# An antibody Fv against the loop and strands of a minor tail protein

The surface covered by this antibody Fv lies on a minor tail protein from Caudoviricetes and has two parts. One is a loop in which acidic and aromatic side chains are interspersed; the other is a neighbouring group of strands bearing both positive and negative charges.

Target sequence: MKIVELTPVDDYGDEWVDGHIAFPLDQITAVVTVTVGEKTSTEVYAGATRQRVAEPYDVVLSRIGAQR

Starting Fv: VH: QVQLQQSGPRLVRPSQTLSLTCAISGDSVSNTRVVWSWIRQSPSRGLEWLGRTRYKSSWTDDYAVSVKSRITVNPDTSRNQFTLQLNSVTPEDTALYYCARDRLELTNGSPYFDYWGQGTLVTVSS VL: QSALTQPASVSGSPGQSITISCTGTSSDPNAYRYFSWYQQHPDKAPKVLLYENSKRASGVSSRFSGSKSGNTASLTISGLQAEDQADYHCSSRDSNARWVFGGGTKLTVL

Folding the sequences together gives this model.
């Protein structure tokens, strides 16, 4: 199963200390830019999971494309 | 079991500073998974969020625009508490003040206020 | 005026279902995305019922359910009981993650 690893952030846009998250590529259904104040992050939808990540939208798409 | 115990004066004169304390048991004010807020309630405005403080790698805060010029929320790790200071009060600041904890989730949902203090009714009058 | 609009009051008879609405107006996709609901009895602090539109907080009866459609969040109380008589508040965050509360709804059980 192909996966992509990303850096999780909380709903205030701050990085989760020592946090790691990986998504199975076939479960990702949407990728959306999200801004909290001056902090821009990316929200990944995978199955029932909604997760904000620190990587910019285009970096997330590039990593997804690199795995396919 | 988390408990938030409030203390502070119930009567404050106009132009003075309103100061309230929220003492925490069952959790740490420096817990990186939670955010500490002050909220007030009045008949005319209902519930109104005033501001918050949180610890990650450092202390950060944010305040409601309506009070931003007058408010400070200060953590105190040695006493495991956080305080509200609201400067230059007027009778419009008369309200029931609550401290509250909002809970952060990594993947399972938006934050919400899971624990509240008992409330402190503060009257601002001459 | 709050950015979240609730009806001032609602009433129902025991055993009925009632729904309380909470409507935000925003074209900003980063504002008012997820709603929480709080119950407040007289002289008590608010207590969370729901978060993220429809998720029940720990220990909350399944008689409380929630949904969001467009700009409107809804709290539904089924099998209405006398102890459900209270004030109900919706809340959400703006694009800066600052909290906003609705004006509150007084539920009267007839």

Every structure and binding outcome described here comes from prediction, and none has been measured. Binder residues carry the prefix H: or L: for the heavy or light chain, while target residues have no prefix. Numbering runs sequentially along each chain and follows no antibody scheme. Each design is compared with the parent sequence, meaning the best one so far.

## The heavy chain around Trp16 and Thr49

Against the parent sequence, H:Arg33→Tyr likely ties on predicted binding. This CDR-H1 position rests against Trp16 with either side chain, which suggests that the indole accepts an aromatic neighbour about as readily as an arginine. The parent sequence is unchanged.

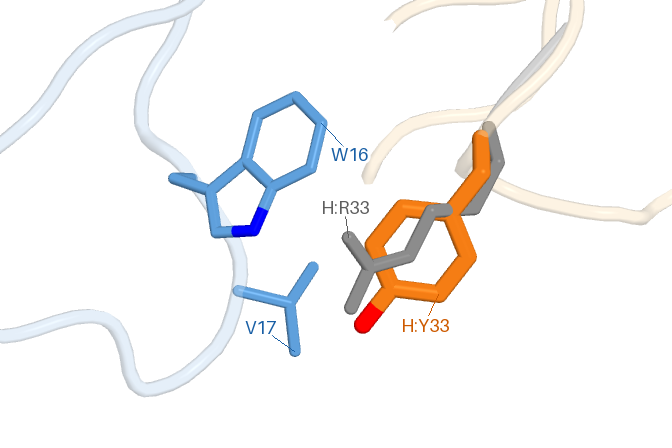
H:Arg33→Tyr beside Trp16 and Val17, with the old side chain in gray, the new one in orange and target residues in blue. These views use one predicted model apiece and draw its polar contacts as dashes; the text counts only contacts that most of the models share.

There is reason to expect that H:Arg33→Tyr combined with H:Leu106→Pro makes binding neither stronger nor weaker. In the parent, both positions touch Trp16, and the CDR-H3 leucine also reaches Pro8. The variant cannot be placed reliably on the target, so contacts do not explain the tie, and neither replacement is kept.

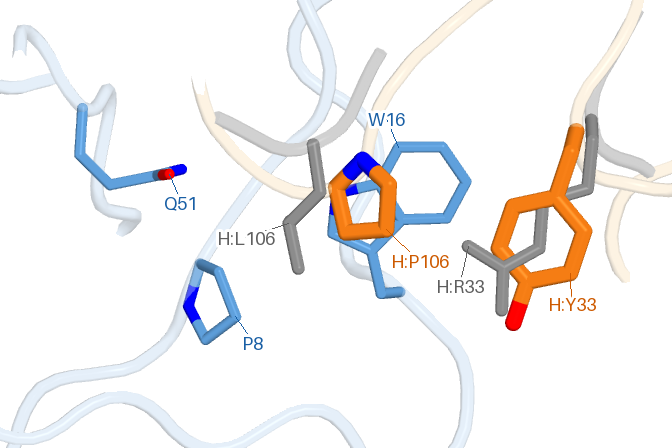
H:Leu106→Pro and H:Arg33→Tyr with Pro8, Trp16 and Gln51.

The H:Thr107→Val design is one to keep, being predicted to bind the target better. Valine has a methyl in place of threonine's hydroxyl and preserves the CDR-H3 contact with Thr49, while its backbone gains a hydrogen bond to Gln51. Elsewhere, H:Lys56 loses its salt bridge to Asp10. Because the new bond uses the main chain, valine may help by altering how the loop settles against the strand. This design becomes the parent sequence.

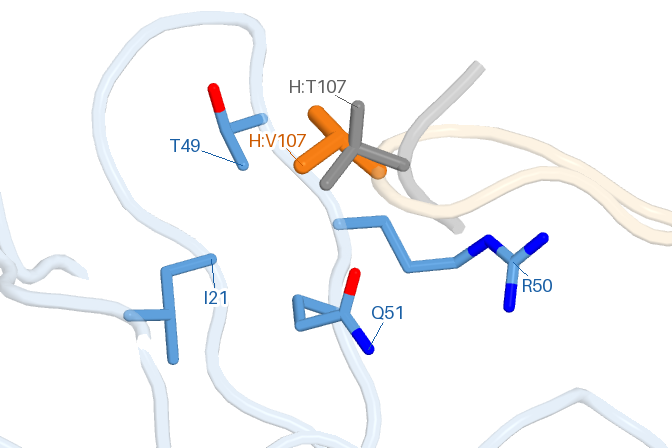
H:Thr107→Val among Ile21, Thr49, Arg50 and Gln51.

## Both chains around Asp11, Tyr12 and Arg50

With H:Gly109→Ser and L:Arg93→Val together, interaction with the target is predicted to be favoured. The CDR-H3 position only grazes Asp11 and Arg50, before and after. In CDR-L3, the arginine's salt bridge to Asp11 and hydrogen bond to its backbone disappear, and valine finds no lasting partner; H:Val107 also loses its contact with Thr49. These losses do not explain the gain, and neither replacement can be credited alone. Both are carried forward.

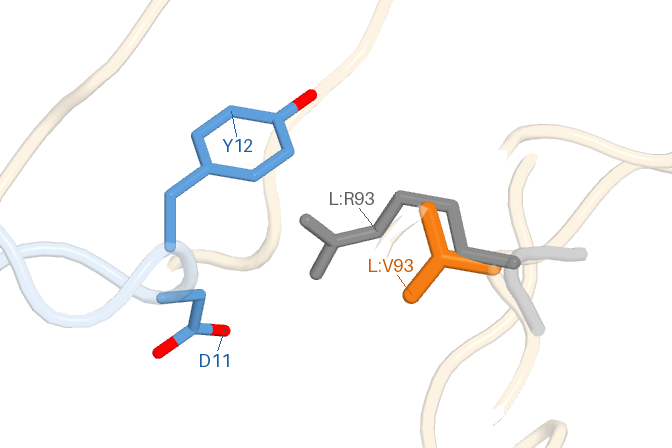
L:Arg93→Val near Asp11 and Tyr12.

Set against the target, the design with H:Leu106→Tyr and L:Tyr34→Thr shows a large loss in computed affinity. The new tyrosine retains Trp16 and hydrogen-bonds to the backbone of His20, but gives up leucine's contacts with Pro8 and Gln51. In CDR-L1, the short threonine loses the hydrogen bonds to Glu43 and Arg50. Bonds from H:Val107 to Gln51 and from H:Asn108 to the backbones of Ala48 and Arg50 also vanish, suggesting that CDR-H3 is unseated. Either replacement could be responsible, and both are discarded.

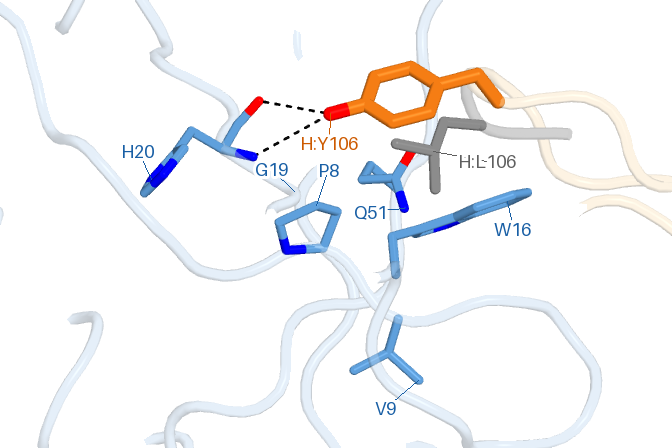
H:Leu106→Tyr among Pro8, Trp16, His20 and Gln51.

Predicted binding with H:Arg52→Leu worsens. Both side chains lie against Tyr12 from CDR-H2, but the variant loses the contact between H:Pro111 and that ring. A new backbone hydrogen bond from H:Ser109 to Arg50 and relief of the like-charge approach between L:Glu52 and Asp11 apparently do not compensate. The arginine may help organise the pocket around Tyr12, and it stays.

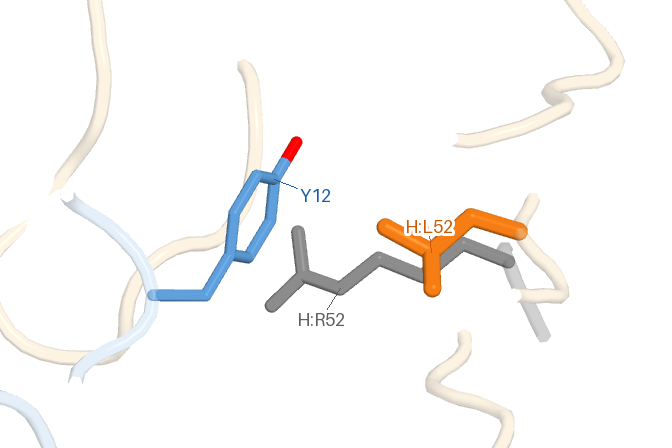
H:Arg52→Leu beside Tyr12.

## The flanks at Asp14 and Thr35

Against the parent sequence, H:Lys56→Pro likely loses on predicted binding by a wide margin. The CDR-H2 lysine lies along Asp14 and hydrogen-bonds to the backbone of Glu15, placing a positive charge by the acidic loop. Proline has neither charge nor hydrogen-bond donor, and it constrains the backbone. Any of these could matter, but the rejected variant yields no dependable structure to distinguish them.

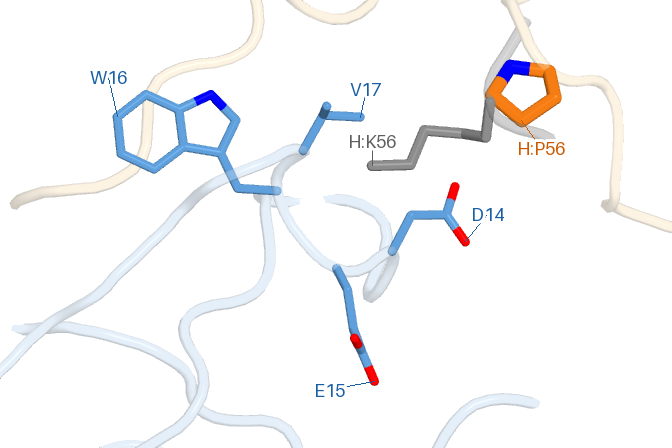
H:Lys56→Pro with Asp14, Glu15, Trp16 and Val17.

There is reason to expect that L:Asn30→Val makes binding much weaker. The CDR-L1 asparagine sits against Thr35, where a small polar side chain suits the threonine's hydroxyl and backbone. A branched, nonpolar valine may fit poorly or disturb the loop, although its complex is too uncertain to confirm this. Asparagine is retained.

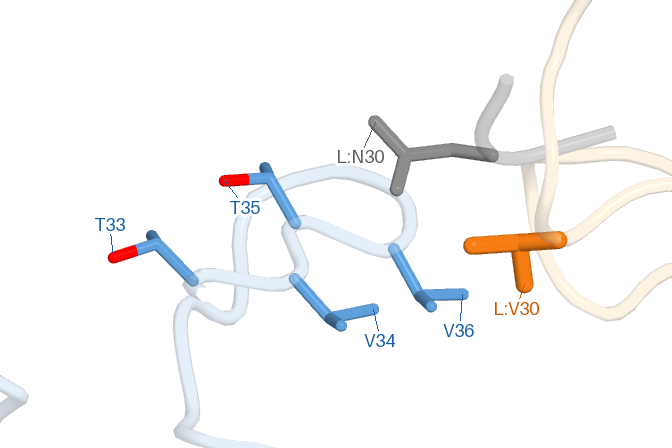
L:Asn30→Val beside Thr33, Val34, Thr35 and Val36.

## The CDR-H3 centre and the light-chain face

The design pairing H:Leu104→Tyr with L:Arg33→Phe is one to drop, as it is predicted to bind far worse. In the parent, the CDR-H3 leucine nestles among Asp10, Tyr12 and Trp16, while the CDR-L1 arginine touches Val34 and forms a salt bridge with Glu43. Crowding at the first site and loss of charge at the second are both plausible causes, but no reliable binding geometry emerges.

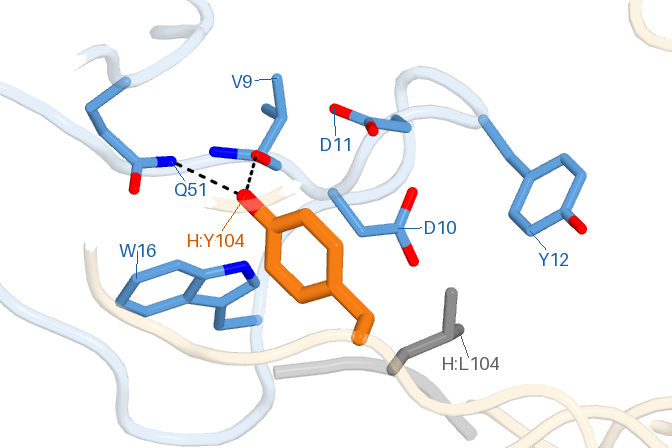
H:Leu104→Tyr among Asp10, Asp11, Tyr12, Trp16 and Gln51.

With H:Leu104→Gly and L:Ser95→Gly, interaction with the target is expected to be strongly disfavoured. The first replacement removes the side chain between Asp10, Tyr12 and Trp16. The second affects a CDR-L3 residue joined to Gly37 by a main-chain hydrogen bond, which glycine could in principle still make. An empty pocket or looser loops may be responsible, though the variant's placement is unresolved. The parent sequence stands.

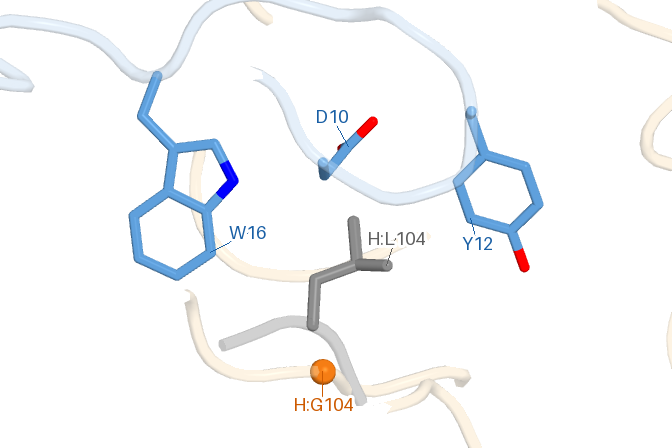
H:Leu104→Gly with Asp10, Tyr12 and Trp16.

Assessed against the target, the design with L:Tyr34→Arg and L:Val93→Leu shows a gain in predicted affinity. Where tyrosine hydrogen-bonds to Glu43 and Arg50, arginine forms a salt bridge with Glu43 and a hydrogen bond to Tyr45. It still leans on Arg50, despite the like charges of that residue and Arg52. Leucine reaches Tyr12, which the shorter valine does not, and L:Asn30 gains a hydrogen bond to Thr35. Charge pairing and nonpolar contact may both contribute, and the two replacements enter the parent sequence together.

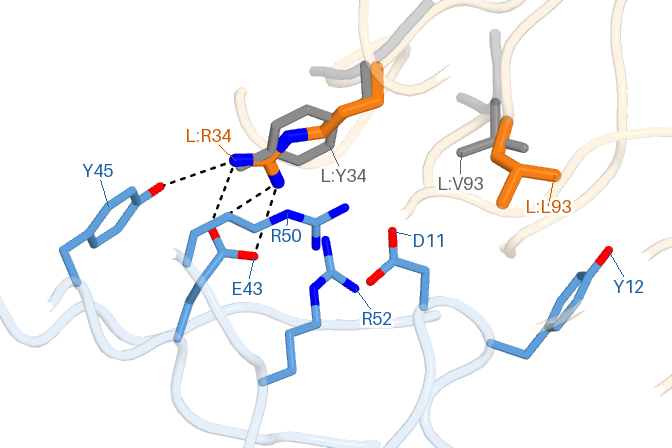
L:Tyr34→Arg and L:Val93→Leu with Asp11, Tyr12, Glu43, Tyr45, Arg50 and Arg52.

## The span between Trp16 and Arg50

Modelled binding with H:Leu106→Pro worsens sharply, and leucine stays. Leucine bridges Pro8, Trp16 and Gln51, whereas proline only brushes Trp16. As in the design with tyrosine here, H:Val107 and H:Asn108 lose their hydrogen bonds to Gln51, Ala48 and Arg50, and a new salt bridge from L:Arg34 to Asp11 does not appear to compensate. The earlier tie involving this proline may reflect a starting sequence that had none of those hydrogen bonds to lose.

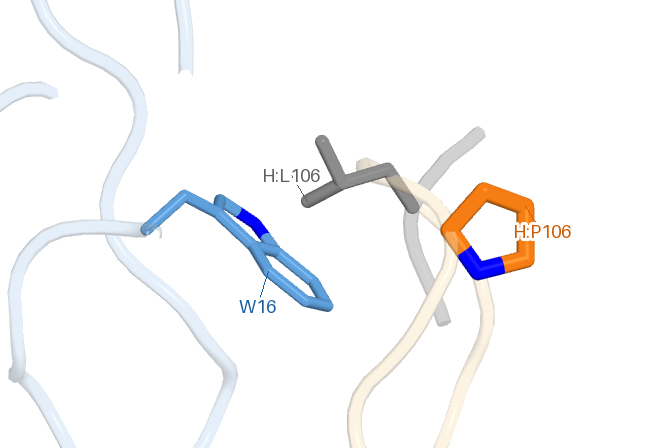
H:Leu106→Pro beside Trp16, with the old binder laid onto the new pose.

Against the parent sequence, H:Glu105→Ser with L:Glu52→Gln likely loses heavily on predicted binding. The CDR-H3 position scarcely meets Trp16 in either form. In CDR-L2, neutral glutamine escapes the like charge of Asp11 but forfeits the salt bridge to Arg50. Meanwhile, H:Ser109 gains contacts with Asp10, Asp11 and Trp16, as H:Arg33 and H:Leu104 part from Trp16 and H:Leu106 from Pro8. Either the missing salt bridge or this rearrangement could account for the loss, and the pair is set aside.

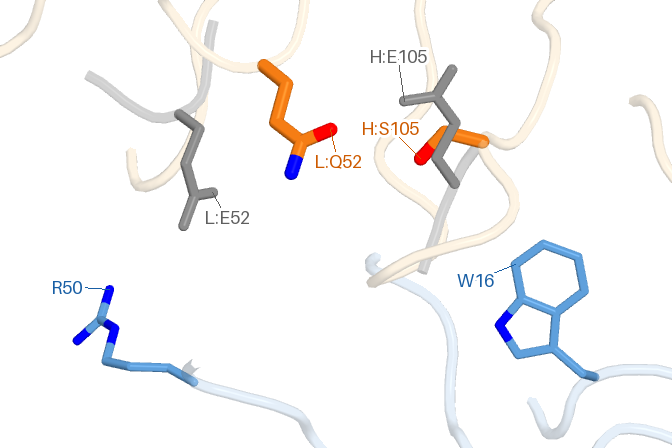
L:Glu52→Gln and H:Glu105→Ser with Trp16 and Arg50.

There is reason to expect that H:Glu105→Met with H:Ser110→Ala makes binding far weaker. Both CDR-H3 positions remain marginal to the interface, the first near Trp16 and the second near Asp11 and Arg50. Only the hydrogen bond from L:Asn30 to Thr35 is lost, which hardly explains so large an effect. The original polar residues may support the loop's shape, and both are retained.

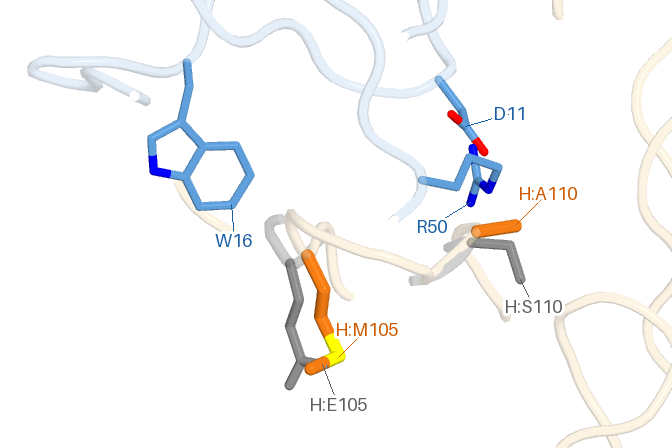
H:Ser110→Ala and H:Glu105→Met with Asp11, Trp16 and Arg50.

The design combining H:Leu104→Tyr and L:Asn96→Ser is dropped, with much poorer predicted binding. Tyrosine meets Asp10, Tyr12 and Trp16 just as leucine does, and the CDR-L3 position goes from skimming Val36 and Gly37 to skimming Gly37 alone. However, L:Asn30 and L:Arg34 lose hydrogen bonds to Thr35 and Tyr45, respectively. This suggests a shift of the light chain, which cannot be assigned to either replacement alone.

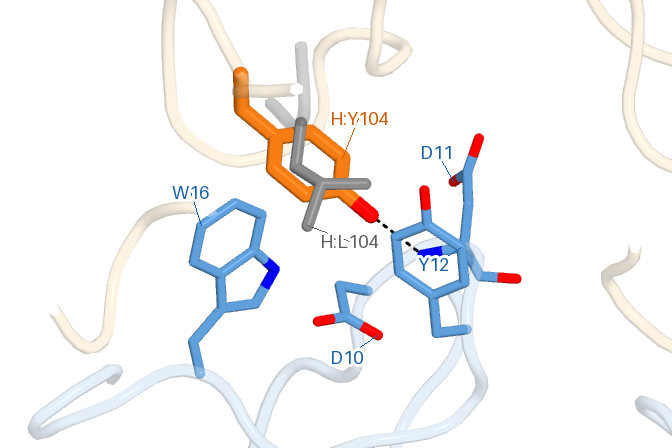
H:Leu104→Tyr with Asp10, Asp11, Tyr12 and Trp16.

## The interface as a whole

The best design differs from the start by H:Thr107→Val, H:Gly109→Ser, L:Tyr34→Arg and L:Arg93→Leu. It is predicted to bind far better than the starting Fv, and its interface is modelled with confidence.

Its sequence is: VH: QVQLQQSGPRLVRPSQTLSLTCAISGDSVSNTRVVWSWIRQSPSRGLEWLGRTRYKSSWTDDYAVSVKSRITVNPDTSRNQFTLQLNSVTPEDTALYYCARDRLELVNSSPYFDYWGQGTLVTVSS VL: QSALTQPASVSGSPGQSITISCTGTSSDPNAYRRFSWYQQHPDKAPKVLLYENSKRASGVSSRFSGSKSGNTASLTISGLQAEDQADYHCSSLDSNARWVFGGGTKLTVL

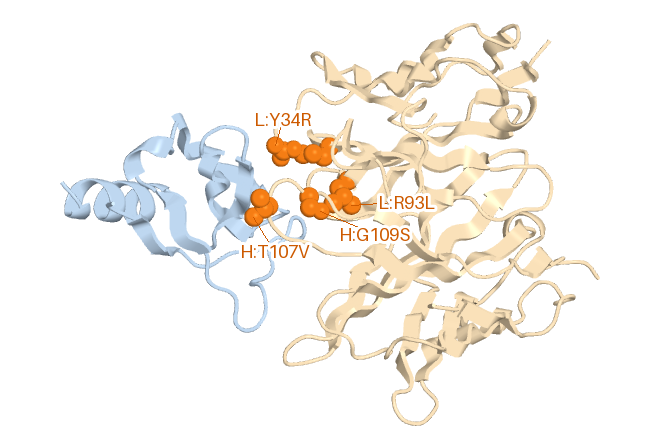
The whole complex, with the target in pale blue, the binder in pale orange and side chains that differ from the start as orange spheres.

At the target's loop, the predictions favour aliphatic contact with the aromatic rings and positive charge beside the acids. H:Leu104 and H:Leu106 cover Tyr12, Trp16 and Pro8 between them. Tyr12 is further enclosed by H:Arg52, H:Pro111 and L:Leu93, with hydrogen bonds to H:Asp102 and L:Trp99. H:Arg54 pairs with Asp10 and Asp14, and H:Lys56 with Asp14, whereas a salt bridge to Asp11 appears dispensable.

Along the strands, they favour main-chain hydrogen bonds from H:Val107 and H:Asn108, a polar L:Asn30 against Thr35, and locally matched charges: L:Arg33 and L:Arg34 for Glu43, and L:Glu52 for Arg50.

They argue against proline at H:56, leucine at H:52, valine at L:30, and proline at H:106 once CDR-H3 is bonded to the strand. Tyrosine or glycine at H:104, tyrosine at H:106, and loss of charge at H:105, L:33 or L:52 also warrant caution, although that evidence comes only from paired replacements.